# Building a nanobody interface around a buried-in glutamate

One glutamate dominates this site. It sits on a helix of the target, and four side chains of the starting binder crowd around it: a tyrosine, two arginines and a serine. The target is a Transcriptional regulator PadR family protein from Thermoplasmata, and the binder is a nanobody (VHH). In what follows, structures and outcomes alike are computed: each verdict comes from how a structure prediction model scores the interface, and no assay was run.

Target sequence: MRDRCNCRCGPFSINMIPPGILKPLILKILEQRNMHGYEIMHEISIRTKGLWRPTPGSIYPALSSLVEEGYVQREEQKQGDRQKFVYTLTESGMNAISDLGKFKEEWKSALDSLVNIW

Starting nanobody: QVQLVESGGGLVQAEGSLRLSCLVSGDISRIYSMGWYRQAPGKQREFVARILSDGVINYADSVRGRFTISKDNSKKTLYLQMGSLQPEDTAVYYCRLSSYDPYWGQGTQVTVSS

Computed backbone of the complex, before any changes:
């Protein structure tokens, strides 16, 4: 994974974001509004306070997977001569978002346990 | 703190109509999606309808054409007008407001008798 972690951890470069959360995170981001892939990457960077800046190499395969699985829909959008793909949640994506509360609680518990080691 | 109170549920005959309301209190400046979900006994909670802050509206296929979502910003109220109700629509209906932390109501029961 070639995503950037902007971590100020002394001599260490630490990946603060586990690889398995990208798809749920994309769904949560798209709950806000329909977005181009670039906007999704930008929103992730903002919401993680710059700790994670996903790249096209990670975001677009995840988006393609979500489209193939039926959680996200990709539509071509033309504005003048420009072509852009807009990503939107499907009904299945909306259902999946309603289940994210359980994931959030489990993740918080795991992080609390990890922090308490230090 | 945002609080949600659903109302308008009840018992109705098939082909009847009901209007659900979700009264919102608190600061809603960061809310970007307002909607309804439902959960029938023994089933997973499922999406019904939503309005995004940019005005985009989405419906579940099973309710498209029969249900209408709307909002009244001056009354801080989200509505679900339900028409042509069928027994399969029987469920607890939940209001959901989305922000970084989503908010759920306690639910209102809708029962459609044949």
């Amino acid at each position: 994974m070639r995503d950037r972690c902007n971590c100020r951890c002394g001599p260490f470069s630490i990946n603060m974001i586990p690889p398995g959360i990208l798809k749920p995170l994309i769904l949560k981001i798209l709950e806000q509004r329909n977005m181009h892939g670039y906007e999704i990457m930008h929103e992730i960077s903002i919401r993680t306070k710059g700790l994670w800046r996903p790249t096209p190499g990670s975001i677009y395969p995840a988006l393609s997977s979500l489209v193939e699985e039926g959680y996200v829909q990709r539509e071509e959008q033309k504005q003048g001569d420009r072509q852009k793909f807009v990503y939107t949640l499907t009904e299945s994506g909306m259902n999946a978002i309603s289940d994210l509360g359980k994931f959030k609680e489990e993740w918080k518990s795991a992080l609390d346990s990890l922090v308490n080691i230090w | 703190q945002v609080q949600l109170v659903e109302s308008g549920g009840g018992l109705v005959q098939a082909e009847g109509s009901l209007r659900l309301s979700c009264l919102v209190s608190g600061d809603i400046s960061r809310i970007y999606s307002m909607g309804w979900y439902r959960q029938a006994p023994g089933k997973q909670r499922e999406f019904v309808a939503r309005i995004l802050s940019d005005g985009v509206i989405n419906y579940a296929d099973s309710v498209r054409g029969r249900f209408t979502i709307s909002k009244d910003n001056s009354k801080k109220t989200l509505y679900l007008q339900m028409g042509s109700l069928q027994p399969e629509d029987t469920a607890v209906y939940y209001c959901r407001l989305s922000s970084y932390d989503p908010y759920w109501g306690q639910g209102t029961q809708v029962t459609v008798s044949s």

Residues are numbered sequentially along each chain. The glutamate is target Glu31. Binder Arg96 forms a salt bridge with it, Ser98 hydrogen-bonds to it, Arg50 hydrogen-bonds to its backbone, and Tyr32 packs against it. A second patch centers on target Met94, which is covered by binder Tyr37, Phe47, Arg50 and Asn58. Each variant below is compared with the parent, meaning the best design so far.

## CDR3 and CDR2 around the glutamate

The opening edit was S98N, in CDR3. Ser98 hydrogen-bonded to target Glu31 and packed against it. Regarding the target, the S98N variant was predicted to be a much worse binder than the parent, which stayed in place. The model gave no reliable placement for Asn98, so its contacts can't be read. Asparagine is also polar but larger, so a lack of room is a plausible reason.

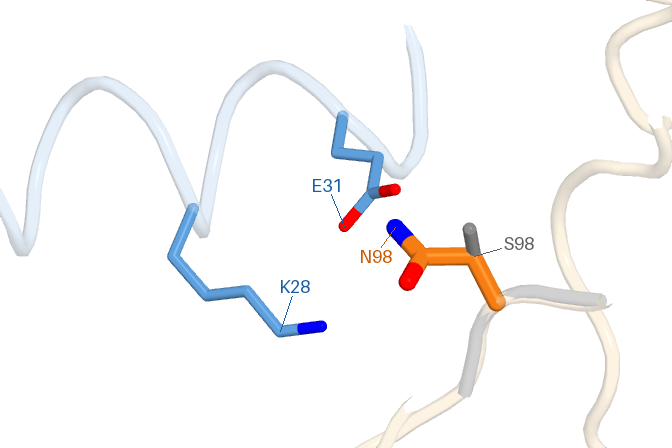
S98N laid onto the parent's pose, with target Lys28 and Glu31 in blue, the old side chain in gray and the new one in orange. Dashes in these pictures mark polar contacts in a single prediction; the description keeps to bonds found in a majority of the models.

Next came R50S, in CDR2. Arg50 reached two parts of the site, hydrogen-bonding to the backbone of target Glu31 and packing on target Met94. Predicted affinity after R50S stood far below that of the parent, which was kept. Ser50 had no dependable pose. Serine is short and uncharged, so it probably cannot span both contacts.

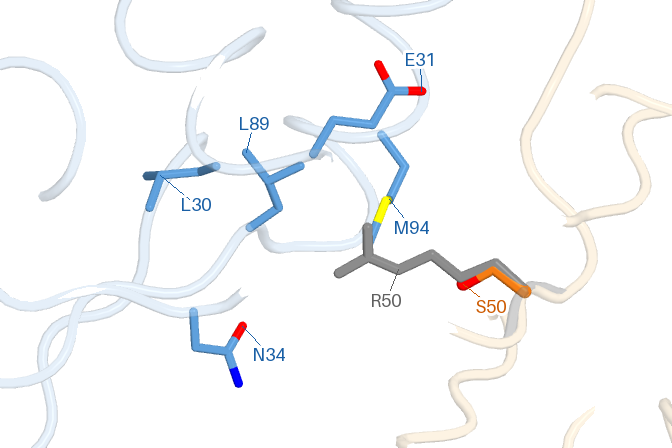
R50S laid onto the parent's pose, with target Leu30, Glu31, Asn34, Leu89 and Met94.

R50K/D101Y kept a positive charge at position 50 and changed a CDR3 aspartate that formed a salt bridge with target Lys104. By prediction, the pair seemed to diminish affinity sharply, and the parent stood. Neither new residue was placed with confidence. Tyrosine gives up the negative charge that faced Lys104, but the two edits came together, so the loss cannot be assigned to either.

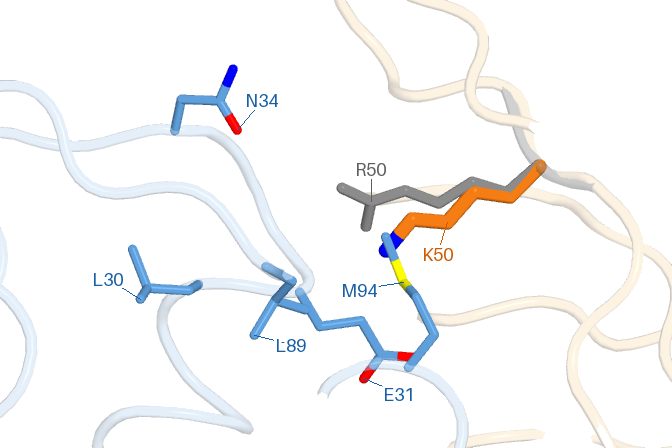
R50K laid onto the parent's pose, with target Leu30, Glu31, Asn34, Leu89 and Met94.

S98D/Y100R returned to the serine and added a change at Tyr100, the CDR3 residue that packed on target Arg47. With S98D/Y100R introduced, the predicted affinity of the binder for the target fell steeply, and the parent was unchanged. No trustworthy pose emerged for either residue. Charge offers a likely reason: Asp98 would sit near the acidic Glu31, and Arg100 near the basic Arg47.

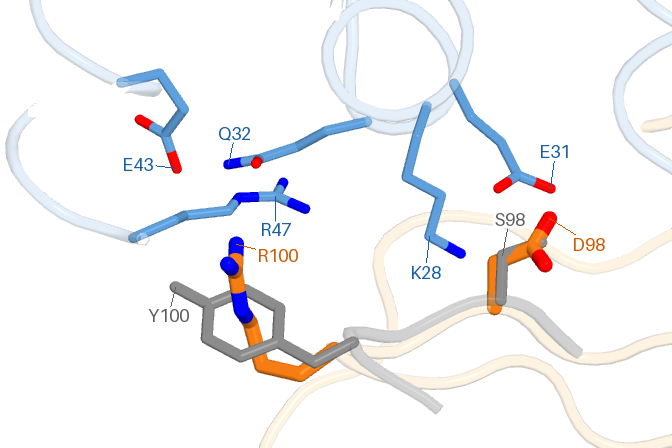
S98D and Y100R laid onto the parent's pose, with target Lys28, Glu31, Gln32, Glu43 and Arg47.

L52Y/D101E paired a bulkier CDR2 residue with a longer acid in CDR3. Leu52 had only slight contact with target Glu31, Gln32 and Arg33, while Asp101 held its salt bridge to target Lys104. Quick pass on L52Y/D101E: it seems to hurt predicted binding badly, so the parent remained. The new side chains could not be placed reliably, and the contacts don't show which edit mattered.

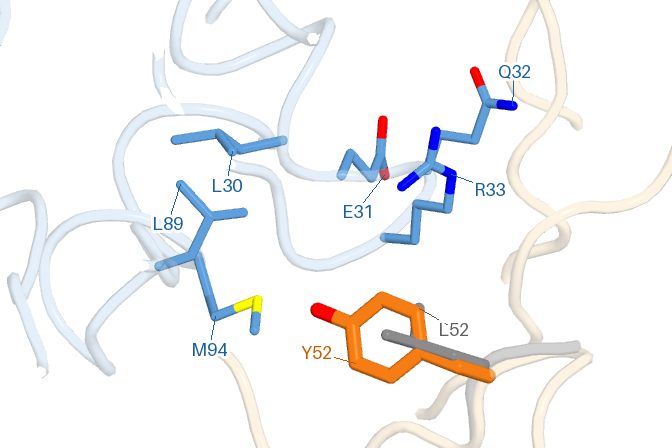
L52Y laid onto the parent's pose, with target Leu30, Glu31, Gln32, Arg33, Leu89 and Met94.

## The CDR1 tip and the CDR3 acid

Y32I/Y100H replaced two tyrosines. Tyr32, in CDR1, packed on target Glu31 and Gln32; Tyr100 packed on target Arg47. Regarding the target, this variant was predicted to be a worse binder than the parent, which held its place. Ile32 kept only the Gln32 contact, His100 made just slight contact with target Lys28 and Lys104, and binder Asn58 no longer packed on Met94. Histidine's smaller ring may cover less of the surface than tyrosine did, though the effects of the two edits remain tangled.

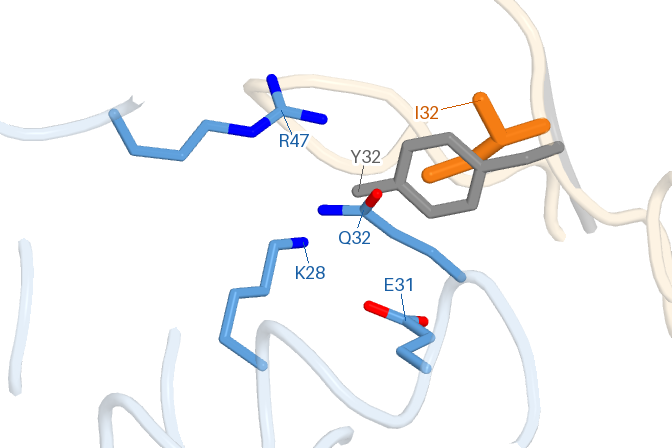
Y32I in place, with target Lys28, Glu31, Gln32 and Arg47.

Y32V/R50G trimmed the same CDR1 tyrosine to a small aliphatic residue and removed the Arg50 side chain altogether, and with it the reach to Glu31's backbone and Met94. Predicted affinity after Y32V/R50G stood far below that of the parent, which was retained. Neither position had a confident pose. Glycine has no side chain with which to replace arginine's contacts, a probable contributor, but valine's share is unknown.

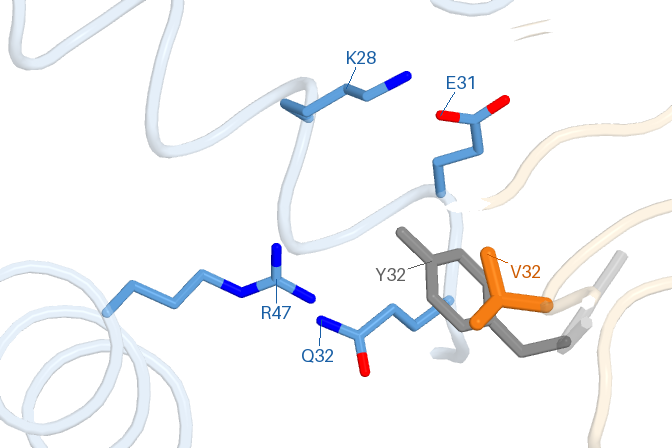
Y32V in place, with target Lys28, Glu31, Gln32 and Arg47.

D101S tested the CDR3 acid alone, replacing the partner of target Lys104 with a small neutral residue. The edit seemed to diminish affinity in the prediction, by a clear but not extreme margin, and the parent stayed. Ser101 made no lasting contact with the target. Around it, Tyr32 lost its packing on Glu31, Ser99 its backbone hydrogen bond to Lys28, and Tyr100 its packing on Arg47, while binder Ser33 gained a hydrogen bond to Glu31's backbone. Losing the negative charge is the likely trigger.

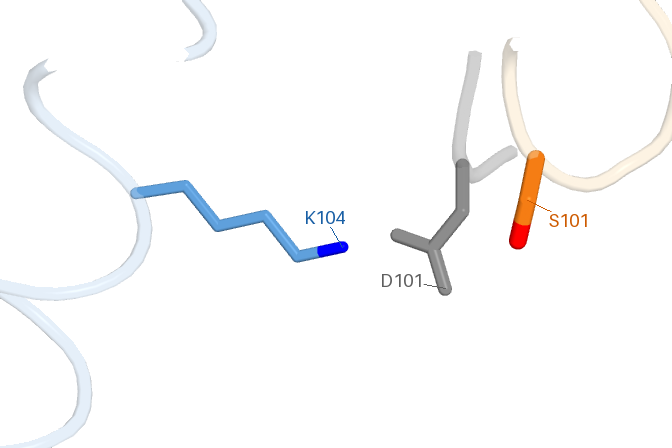
D101S in place, with target Lys104.

R50S/S99D combined the earlier serine edit in CDR2 with an acid in CDR3, where Ser99 had offered a backbone hydrogen bond to target Lys28. With both introduced, the predicted affinity of the binder dropped heavily, and the parent was kept. No firm pose was available for either residue. R50S had already scored far worse alone, so this result says little about S99D.

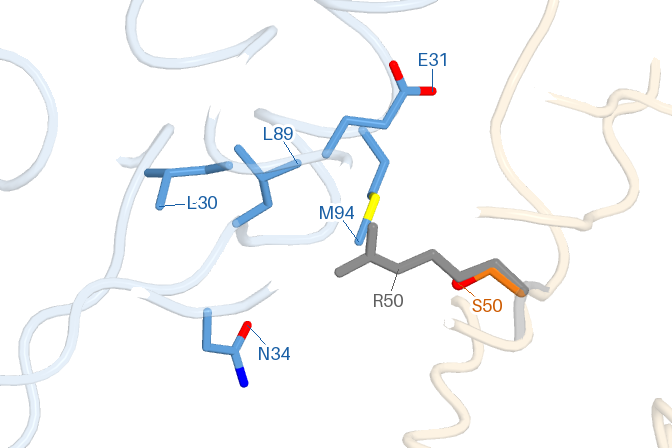
R50S laid onto the parent's pose, with target Leu30, Glu31, Asn34, Leu89 and Met94.

Y32M/D101E put a flexible, nonpolar side chain where Tyr32 had packed on target Glu31 and Gln32, and lengthened the acid that paired with target Lys104. Quick pass on Y32M/D101E: it seems to help predicted binding. The variant became the new parent, carrying Met32 and Glu101 forward. Met32 packed on Gln32 only, and Glu101 had no stable target contact. Elsewhere, Ser33 hydrogen-bonded to Glu31's backbone, Leu52 packed on target Arg33, and Ser99 gained a backbone hydrogen bond to Gln32, while Asn58 lost its packing on Met94. The gain may come from these neighbors settling closer, but neither edit can claim it alone.

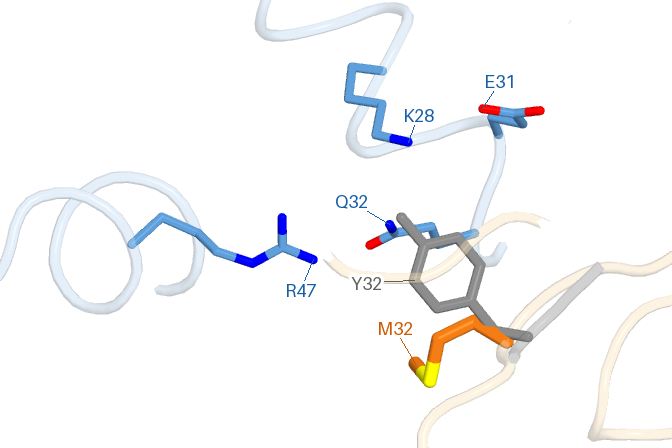
Y32M in place, with target Lys28, Glu31, Gln32 and Arg47.

## The serine pair and the CDR1–CDR2 edge

S98D/S99Y changed adjacent CDR3 serines. In the new parent, Ser98 hydrogen-bonded to target Lys28 and Glu31, and Ser99 used its backbone to bond Lys28 and Gln32. Regarding the target, the variant was predicted to be a far worse binder than the parent, which stood. Neither replacement was placed with confidence. An acid beside Glu31 is again a reasonable suspect, but S99Y may have contributed.

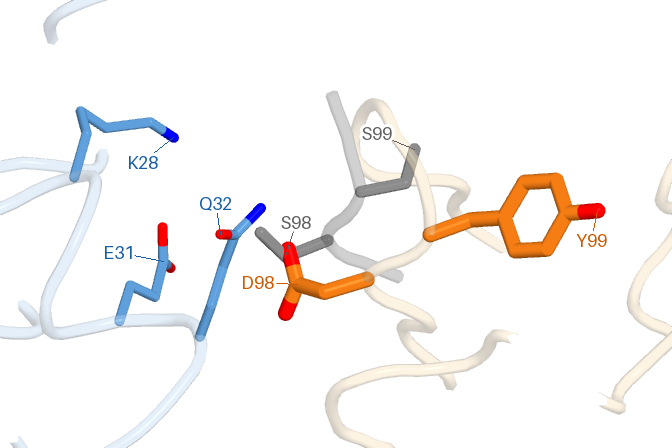
S98D and S99Y in place, with target Lys28, Glu31 and Gln32.

S33G/L52D altered the edge formed by CDR1 and CDR2. Ser33 hydrogen-bonded to the backbone of target Glu31, and Leu52 packed on target Arg33. Predicted affinity after S33G/L52D stood roughly level with that of the parent, so the parent was not replaced. Gly33 made no steady contact, but Asp52 still packed on Arg33, joined by binder Asp54, and binder Ser53 gained hydrogen bonds to Gln32's backbone. Ser99 lost its bond to Gln32. An acid suits a basic neighbor, which may have offset the lost serine contact.

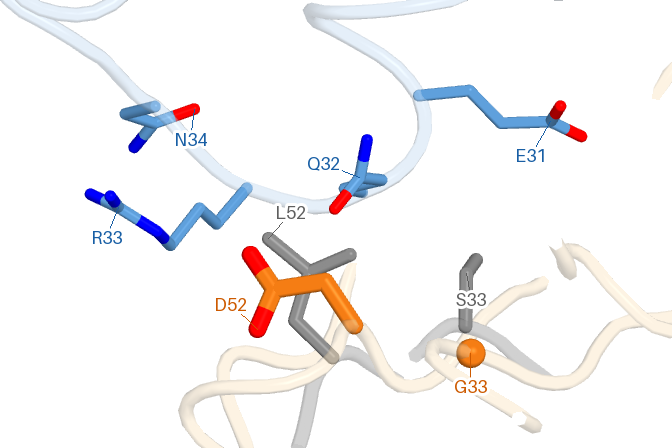
S33G and L52D in place, with target Glu31, Gln32, Arg33 and Asn34.

## The CDR3 aromatic

Y100W exchanged one aromatic residue for a larger one at the position packing on target Arg47. The edit seemed to enhance affinity in the prediction, and Trp100 was carried into the new parent. It packed on target Ile29, Gln32 and Arg47, and its backbone hydrogen-bonded to Lys28. Some contacts were given up: Ser33's hydrogen bond to Glu31, Leu52's packing on Arg33 and Ser98's packing on Glu31. The wider ring system probably covers more surface, and here the edit stood alone.

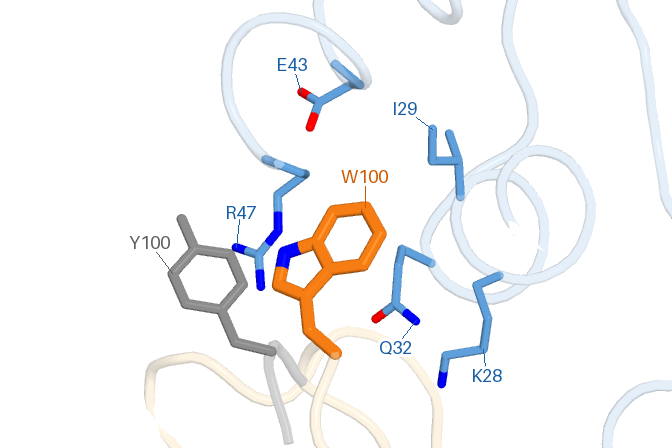
Y100W in place, with target Lys28, Ile29, Gln32, Glu43 and Arg47.

## The salt-bridge arginine

V56D/R96Y touched a marginal CDR2 residue, Val56, which only brushed target Asn34, and Arg96, whose salt bridge to target Glu31 came despite like charge near target Lys28. With the pair introduced, predicted affinity fell a long way, and the parent held. Asp56 still only grazed Asn34. Tyr96 made slight contact with Glu31 and Met94, and hydrogen bonds from Ser98 to Lys28 and Gln32 and from Trp100 to Lys28 disappeared, although Ser33, Leu52 and Ser98 regained other contacts. Neutral tyrosine cannot form the salt bridge, the likeliest cause, though V56D was present too.

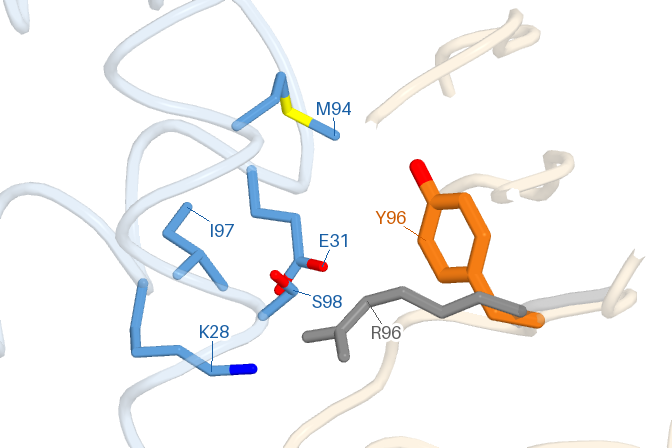
R96Y in place, with target Lys28, Glu31, Met94, Ile97 and Ser98.

## CDR2 and CDR1 beside the glutamate

R50P/P102V replaced the arginine bound to Glu31's backbone and packed on Met94, along with a CDR3 proline that lightly touched target Lys28. Quick pass on R50P/P102V: it seems to hurt predicted binding severely, and the parent was unchanged. Neither residue had a dependable pose. Proline lacks arginine's length and charge, but P102V prevents a clean reading.

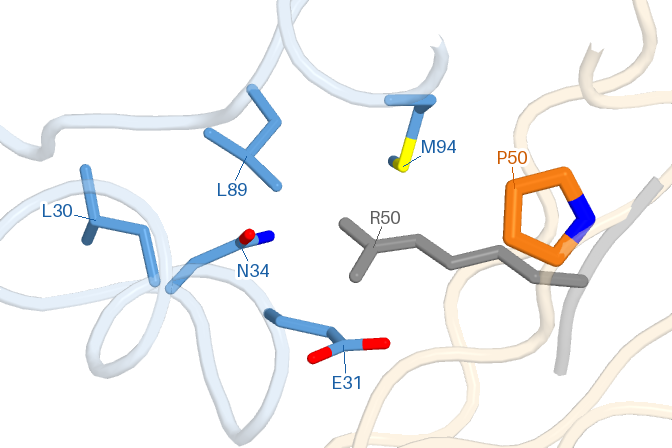
R50P laid onto the parent's pose, with target Leu30, Glu31, Asn34, Leu89 and Met94.

S33F placed a large aromatic ring in CDR1 where Ser33 packed on target Glu31. Regarding the target, the variant was predicted to be a much worse binder than the parent, which remained the best. Phe33 still packed on Glu31, but Ser98 lost its hydrogen bond to that residue. The extra bulk may have disturbed the neighboring polar contact.

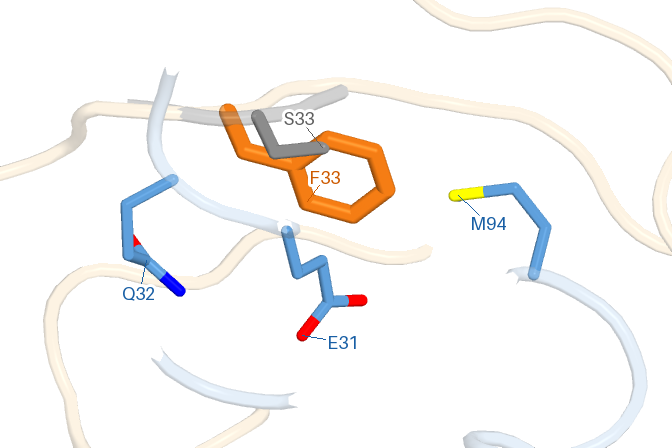
S33F in place, with target Glu31, Gln32 and Met94.

## The finished complex

The overall best design was the Y100W variant, which carries Y32M, D101E and Y100W together. It was predicted to bind far better than the start, and the model was moderately confident in its interface.

Final nanobody: QVQLVESGGGLVQAEGSLRLSCLVSGDISRIMSMGWYRQAPGKQREFVARILSDGVINYADSVRGRFTISKDNSKKTLYLQMGSLQPEDTAVYYCRLSSWEPYWGQGTQVTVSS

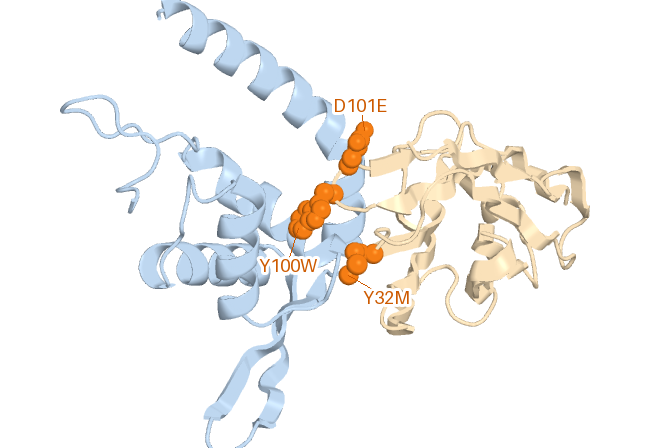
The whole final complex, with the target in pale blue, the binder in pale orange and the side chains that differ from the start as orange spheres.

## What this target wants from a binder

The predictions favor a binder that surrounds Glu31 with small polar and positively charged side chains. Position 98 wants serine: asparagine alone scored far worse, and aspartate did so in both combinations tried. Position 50 wants arginine, which links Glu31's backbone to Met94. Serine alone failed to replace it in the predictions, and lysine, glycine and proline also fared badly, each alongside another edit. Arg96 looks valuable for its salt bridge, though its only test was a paired one.

Position 100 favors a large aromatic, with tryptophan the clearest single gain; arginine and histidine appeared only in weaker pairs. Position 32 accepts methionine against Gln32, at least beside Glu101. Position 101 seems to want an acid, since serine alone scored worse, but glutamate's record is mixed: it appeared in one poor pair and one good one. Position 33 should stay small, and position 52 tolerated aspartate near Arg33 when paired with S33G.

What to avoid, on these predictions, is negative charge beside Glu31, bulk at position 33, and any shortening of Arg50.